# A nanobody against the helix and strand of a bacterial stress protein

The surface this nanobody covers is a helical stretch and the strand that follows it, on a stress protein from Gammaproteobacteria. All structures and outcomes here come from a computer model, and none from a laboratory measurement.

Target sequence: MIKHVVLLNWKADVTPSQVEAVSAAFDALRQEIPEIVSYTFGPDAGIYRGNADYALIAEFRTEADLQAYVKHPRHQALMAEVTGPIMASFQSIQFKEGG

Starting nanobody: QLQLVESGGGLVQAGGSMRLSCAASGFDDNTVMGWHRQAPGKQRELVAKIFGEYILYDDSVKGRFTISRDNTKNTVYLQMNSLKVEDTAVYYCAALDFSPTRLKEYWGQGTQVTVSS

Predicted structure:
Amino acid sequence: MIKHVVLLNWKADVTPSQVEAVSAAFDALRQEIPEIVSYTFGPDAGIYRGNADYALIAEFRTEADLQAYVKHPRHQALMAEVTGPIMASFQSIQFKEGG
Amino acid sequence: QLQLVESGGGLVQAGGSMRLSCAASGFDDNTVMGWHRQAPGKQRELVAKIFGEYILYDDSVKGRFTISRDNTKNTVYLQMNSLKVEDTAVYYCAALDFSPTRLKEYWGQGTQVTVSS
């Protein structure tokens, strides 16, 4: 299993409505890409200052499945039309679990 | 050295064809590439964008223009067919780079396309 973790930060003028649209887009994407084993996402809960704004956690069986996800036309559309226009920065990591 | 350099603009007759090129030095396949245009007295508008297999066209150019990307040459193309006088504009190459440290929009200097009747 490969865990794919992304922490996202939004531009300063991003509204809660825009963040809700991100969540809806990820929810739709989860149902359309069969390579996704699990897909969990949401805004930071606001417990601590200095955190990222939003997190996505995804699981894949293999690196090839992760690459198929990254290159999937629906994922590319989401990045080009939904997250890309409102992101200020992101950090990501992939690690193996259960190996 | 992140750079966008457009080429291929010029004068063309209505009904003609032209191909614009954008050399996208320093960008990789994790970049949304696109073409925008600005006609005299108008706002800059999206013409087309490409990210991997995702492609979007403005309605005014669908069926006439084709965006494509050669990642081995780091070059983006805009093939413009059936050109109309209203396509006259300065055409700009644009990039949105998804690098964690460089999530930024980049713009070229533009190339003039003039369509004569």

Numbering runs sequentially along each chain, without an antibody scheme. Below, K11 and residues 71 to 91 are the target's, and all others are the binder's.

At the start, V32 in CDR1 touches target A80. In CDR2, F51 and Y54 lie against the helix between Q76 and E81, while K49 forms a salt bridge with E81. CDR3 covers M79, G84, M87, A88 and F90.

## P100D+L103V

Problem: What happens when CDR3 takes P100D+L103V?

Solution: Predicted binding improves over the start. P100 rested on target F90, which D100 only grazes. V103 keeps leucine's contacts with M87, A88 and F90, and backbone hydrogen bonds appear from V103 to A88 and T101 to F90. The loop probably pairs better with the strand, though neither substitution can be credited alone. Both carry forward.

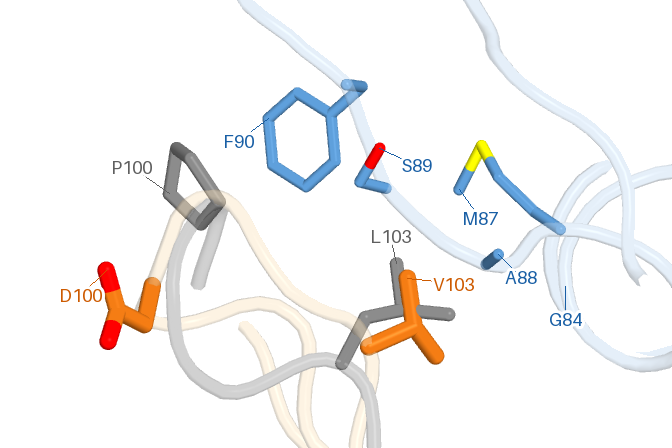
P100D+L103V near target M87, A88 and F90, with old side chains gray, new ones orange and target residues blue. Each close-up shows one of several predicted models, with close polar atoms joined by dashes; some don't hold up in repeat predictions, and the text doesn't count them.

## V32L

Problem: How does V32L, a longer side chain in CDR1, fare?

Solution: It is predicted to bind more weakly than the best design so far. Leucine touches target A80 just as valine does, so its extra bulk finds no new partner and may fit less comfortably. V32 stays.

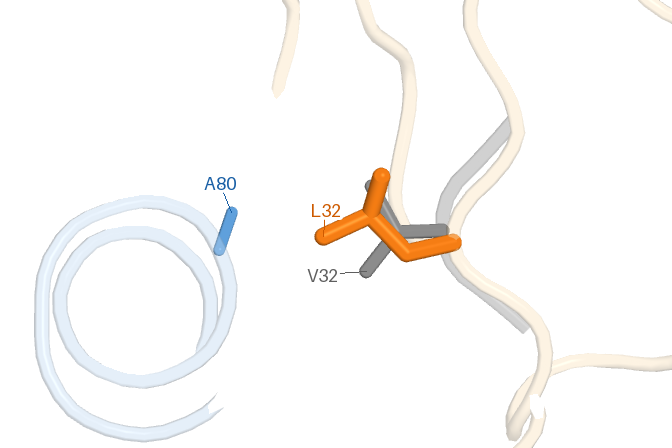
V32L beside target A80.

## V32G+E53A

Problem: What does trimming CDR1 and CDR2 with V32G+E53A do?

Solution: Predicted binding is greatly reduced, and the candidate is dropped. Position 53 keeps its backbone hydrogen bond to target Q76, but glycine loses valine's contact with A80, and the K49 salt bridge to E81 disappears. These losses plausibly loosen the hold on the helix.

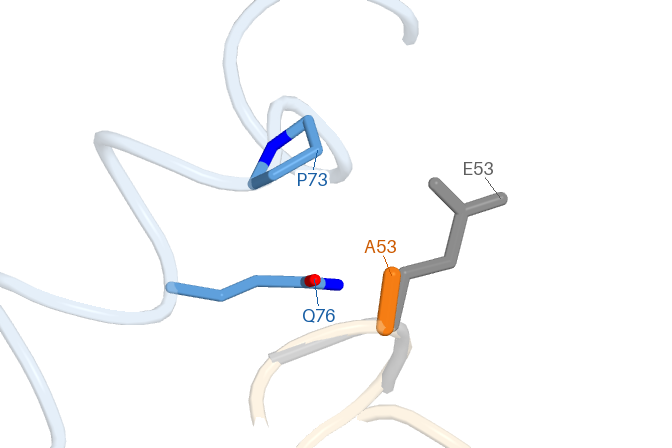
E53A near target P73 and Q76.

## Y54N+V103Y

Problem: What if Y54N+V103Y removes a ring from CDR2 and adds one to CDR3?

Solution: By the model, this candidate is far less likely to bind, and it cannot be placed reliably. Y54 covered target Q76, A77, A80 and E81 and hydrogen-bonded to E81, while V103 sat against the strand. Lost helix coverage, crowding at the strand, or both could be responsible. Neither substitution is kept.

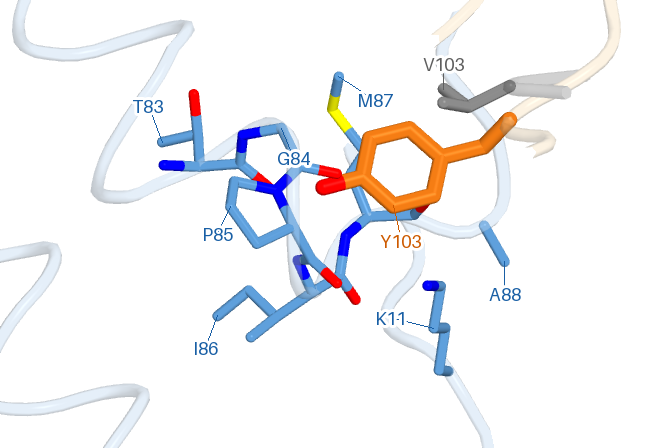
V103Y, laid onto the earlier design's pose, near target G84, M87 and A88.

## S99R+V103L

Problem: How does CDR3 respond to S99R+V103L?

Solution: The candidate is predicted to bind much more weakly and is set aside. Neither serine nor arginine at 99 steadily touches the target. L103 keeps the backbone bond to A88 but stops packing against it, F98 leaves F90, and K49 loses its salt bridge. The larger side chains may shift the loop.

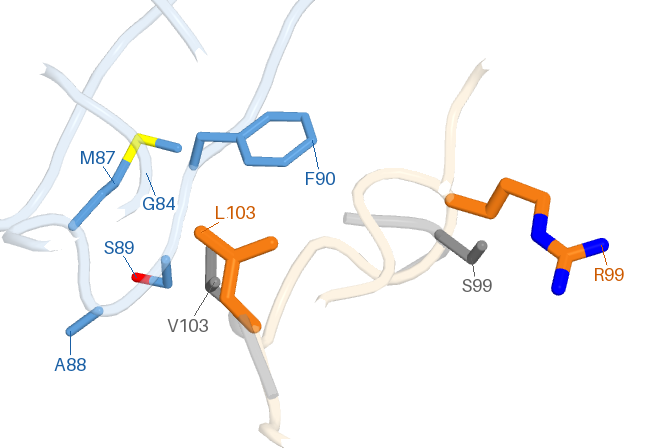
S99R+V103L near target M87, A88 and F90.

## F98L+V103L

Problem: What comes of putting leucines into CDR3 with F98L+V103L?

Solution: Predicted binding falls sharply, so both are discarded. F98 lay against target M79, G84, M87 and F90, sharing that largely hydrophobic patch with V103. Leucine may not replace the broad ring, but the model yields no trustworthy complex, and the two effects cannot be separated.

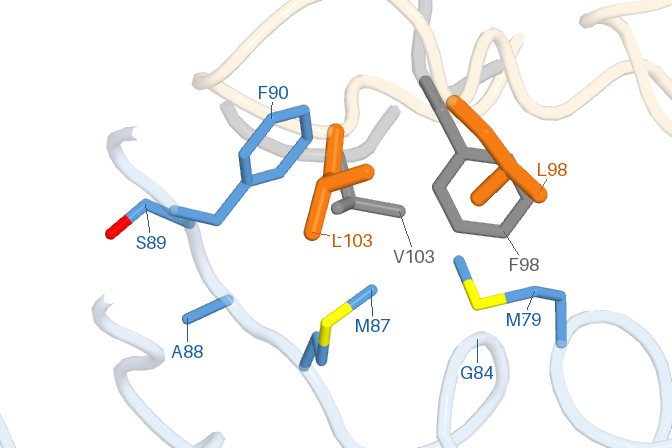
F98L+V103L with target M79, G84, M87 and F90.

## D28T+K104R

Problem: Does D28T+K104R, in CDR1 and CDR3, make a difference?

Solution: The candidate is predicted to bind more tightly and becomes the best design so far. Neither position has a lasting target contact before or after, so the contacts do not explain the gain.

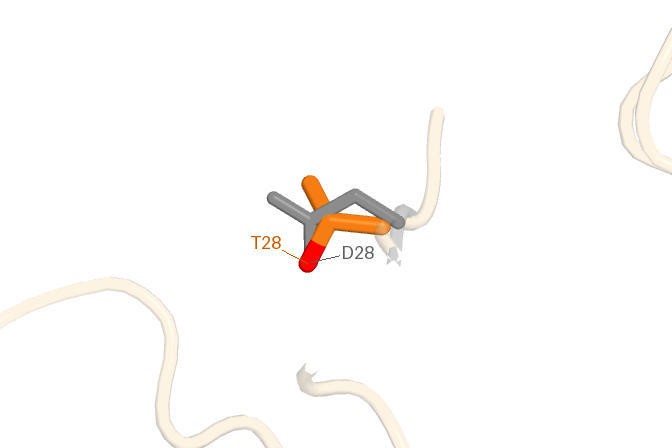
D28T, with no target residue close enough to draw.

## L96Q

Problem: What does L96Q, a polar substitution in CDR3, change?

Solution: Binding becomes much less likely, by the model. Glutamine retains leucine's contact with target G84 and adds a hydrogen bond to its backbone. Elsewhere, L56 meets E81 and E105 forms a salt bridge with K11, but V32 leaves A80 and K49 loses its packing and salt bridge with E81. The new contacts apparently cannot offset those losses, and L96 stays.

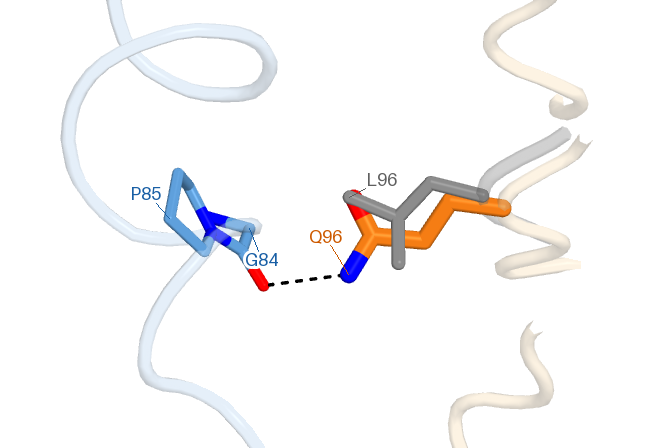
L96Q beside target G84 and P85.

## V32Y

Problem: How does an aromatic ring in CDR1, from V32Y, compare?

Solution: Predicted binding is far weaker. Valine sat against target A80, whereas the tyrosine variant has no dependable placement. Together with V32L, this suggests limited room at position 32, which remains valine.

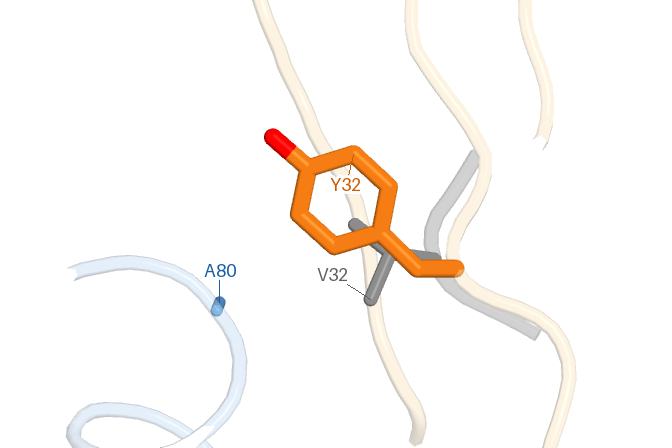
V32Y near target A80.

## E53L

Problem: What happens when E53L removes a negative charge from CDR2?

Solution: Predicted binding is essentially unchanged. The hydrogen bond to target Q76 uses the binder's backbone, so leucine preserves it. An added contact with P73 brings no clear benefit, and E53 is retained.

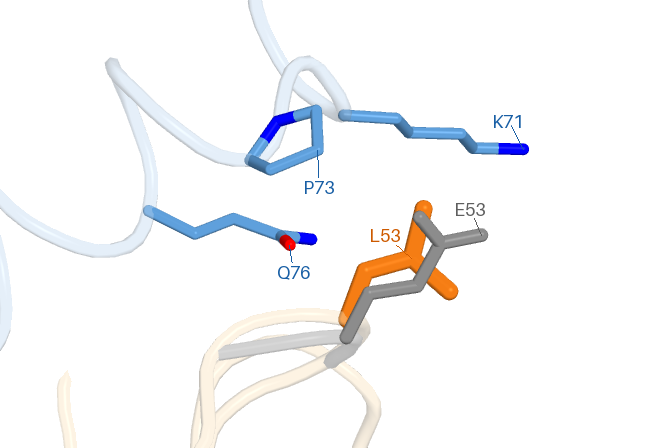
E53L with target K71, P73 and Q76.

## F98N

Problem: What is the effect of F98N alone in CDR3?

Solution: The candidate is far less likely to bind, by the model, which finds no convincing arrangement for it. A small polar amide probably cannot stand in for a ring lying against target M79, G84, M87 and F90. F98 stays.

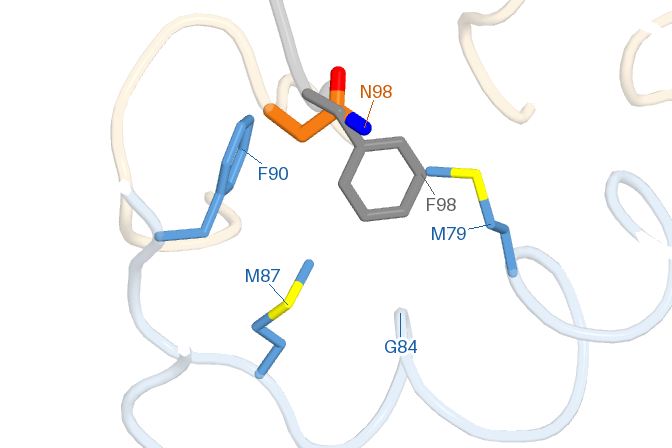
F98N, laid onto the earlier design's pose, among target M79, G84, M87 and F90.

## L56R

Problem: How does L56R, a new positive charge in CDR2, fare?

Solution: Predicted binding is improved. Leucine only brushed target E81, while arginine packs against it and forms a salt bridge alongside that of K49. Its reach and charge likely suit this acidic spot. R56 joins the best design so far.

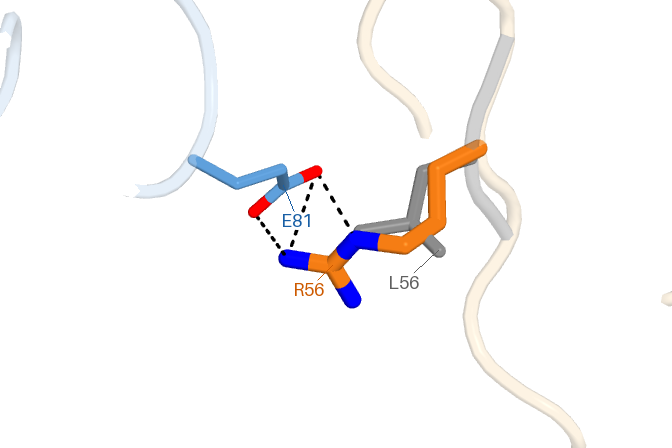
L56R beside target E81.

## E53D

Problem: Does shortening an acidic CDR2 side chain with E53D matter?

Solution: Predicted binding stays about level. Aspartate keeps the backbone hydrogen bond to target Q76, again suggesting that the side chain matters little here. The substitution is not adopted.

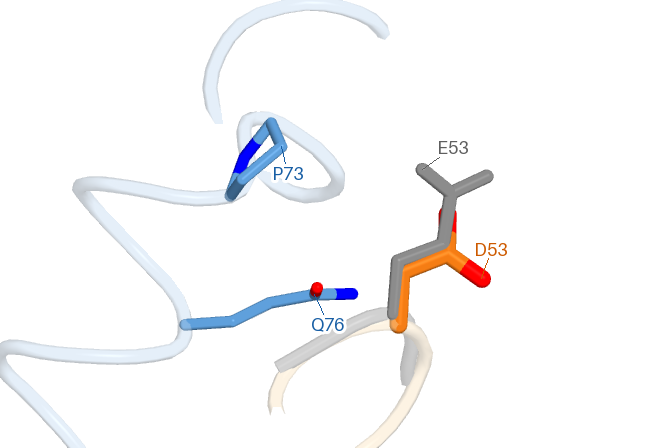
E53D near target P73 and Q76.

## T101L+V103L

Problem: What does T101L+V103L, adding hydrophobic bulk to CDR3, do?

Solution: The candidate is predicted to bind far more weakly and is dropped. Both positions keep their backbone bonds to the target strand, L101 still touches Q91, and L103 adds S89. However, F98 loses F90, which suggests that the added bulk displaces the ring.

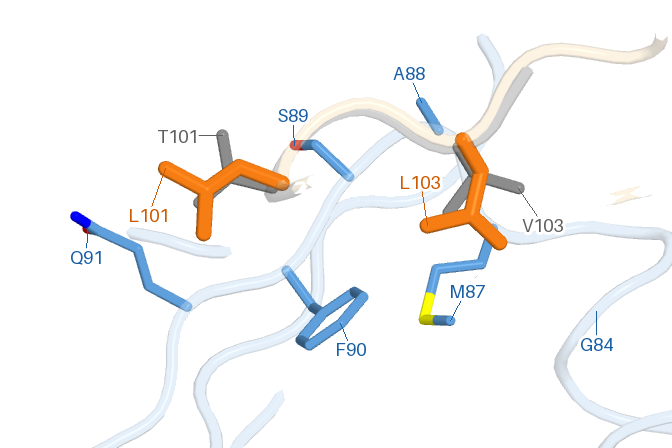
T101L+V103L along target M87, A88, S89, F90 and Q91.

## E53H+V103M

Problem: How does E53H+V103M, in CDR2 and CDR3, compare?

Solution: Predicted binding is reduced. H53 and M103 preserve their predecessors' contacts, but T101 now packs against target F90 and F98 no longer does. The tolerance seen at 53 makes methionine the likelier cause, though it is not tested alone. Neither is kept.

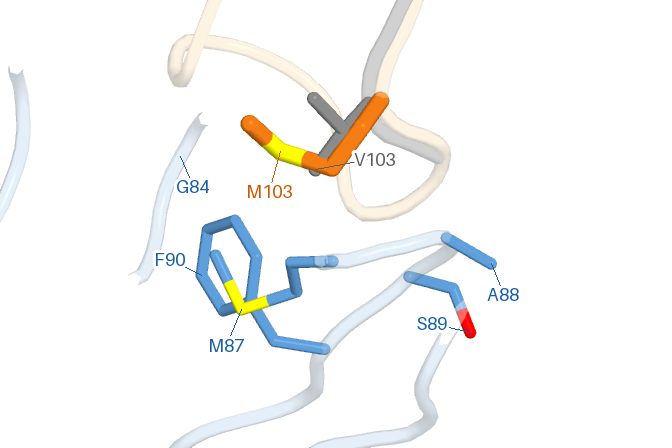
V103M near target M87, A88 and F90.

## D100Y

Problem: What follows when D100Y swaps an acid for a ring in CDR3?

Solution: Predicted binding hardly moves. Tyrosine, like aspartate, only skims target F90, so this side chain seems to lie at the margin of the interface. D100 remains.

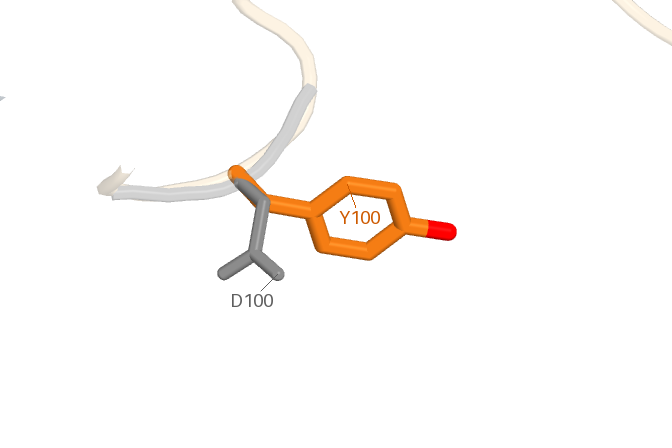
D100Y, with no target residue near enough to show.

## T101G+V103L

Problem: What results from T101G+V103L in CDR3?

Solution: The model predicts weaker binding, and the candidate is set aside. Both backbone bonds survive and L103 adds target G84, but glycine gives up Q91 and F98 loses M87. Lost packing or a more flexible loop could account for it.

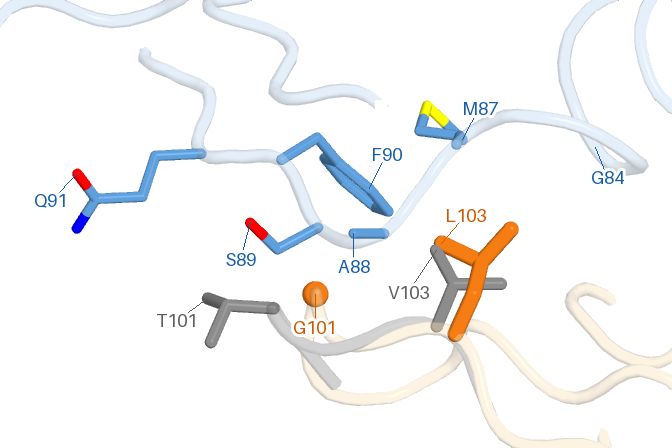
T101G+V103L near target G84, M87, F90 and Q91.

## The best design and what the target wants

The best design overall carries D28T+L56R+P100D+L103V+K104R. It is predicted to bind much more tightly than the start, with a confidently modelled interface.

Final sequence: QLQLVESGGGLVQAGGSMRLSCAASGFTDNTVMGWHRQAPGKQRELVAKIFGEYIRYDDSVKGRFTISRDNTKNTVYLQMNSLKVEDTAVYYCAALDFSDTRVREYWGQGTQVTVSS

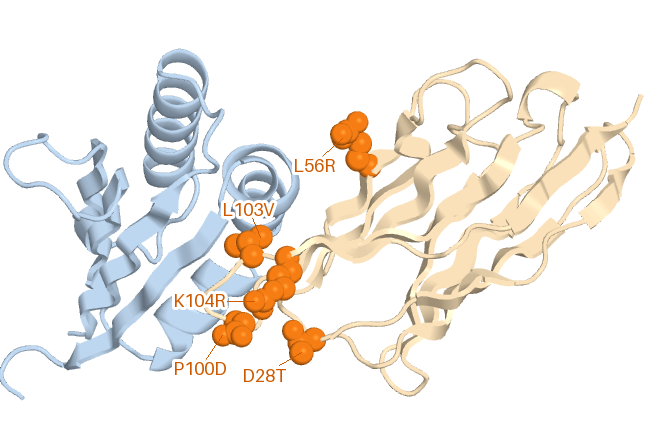
The final complex, with the target pale blue, the binder pale orange and side chains that differ from the start as orange spheres.

On the target helix, the predictions favor a compact valine at binder position 32 against A80, aromatic cover from F51 and Y54, and positive K49 and R56 around E81. Toward the strand, they favor nonpolar L96 against G84 and the F98 ring on M79, M87 and F90. T101 and V103, both beta-branched residues that suit strands, pair their backbones with F90 and A88. Positions 53 and 100 tolerate the single substitutions tried.

The predictions argue against polar replacements at 96 and 98 and against extra bulk at 32. Every candidate that enlarges V103 also fares worse, although each carries a second substitution. Above all, they favor preserving the F98 packing and the K49 salt bridge over adding contacts at their expense.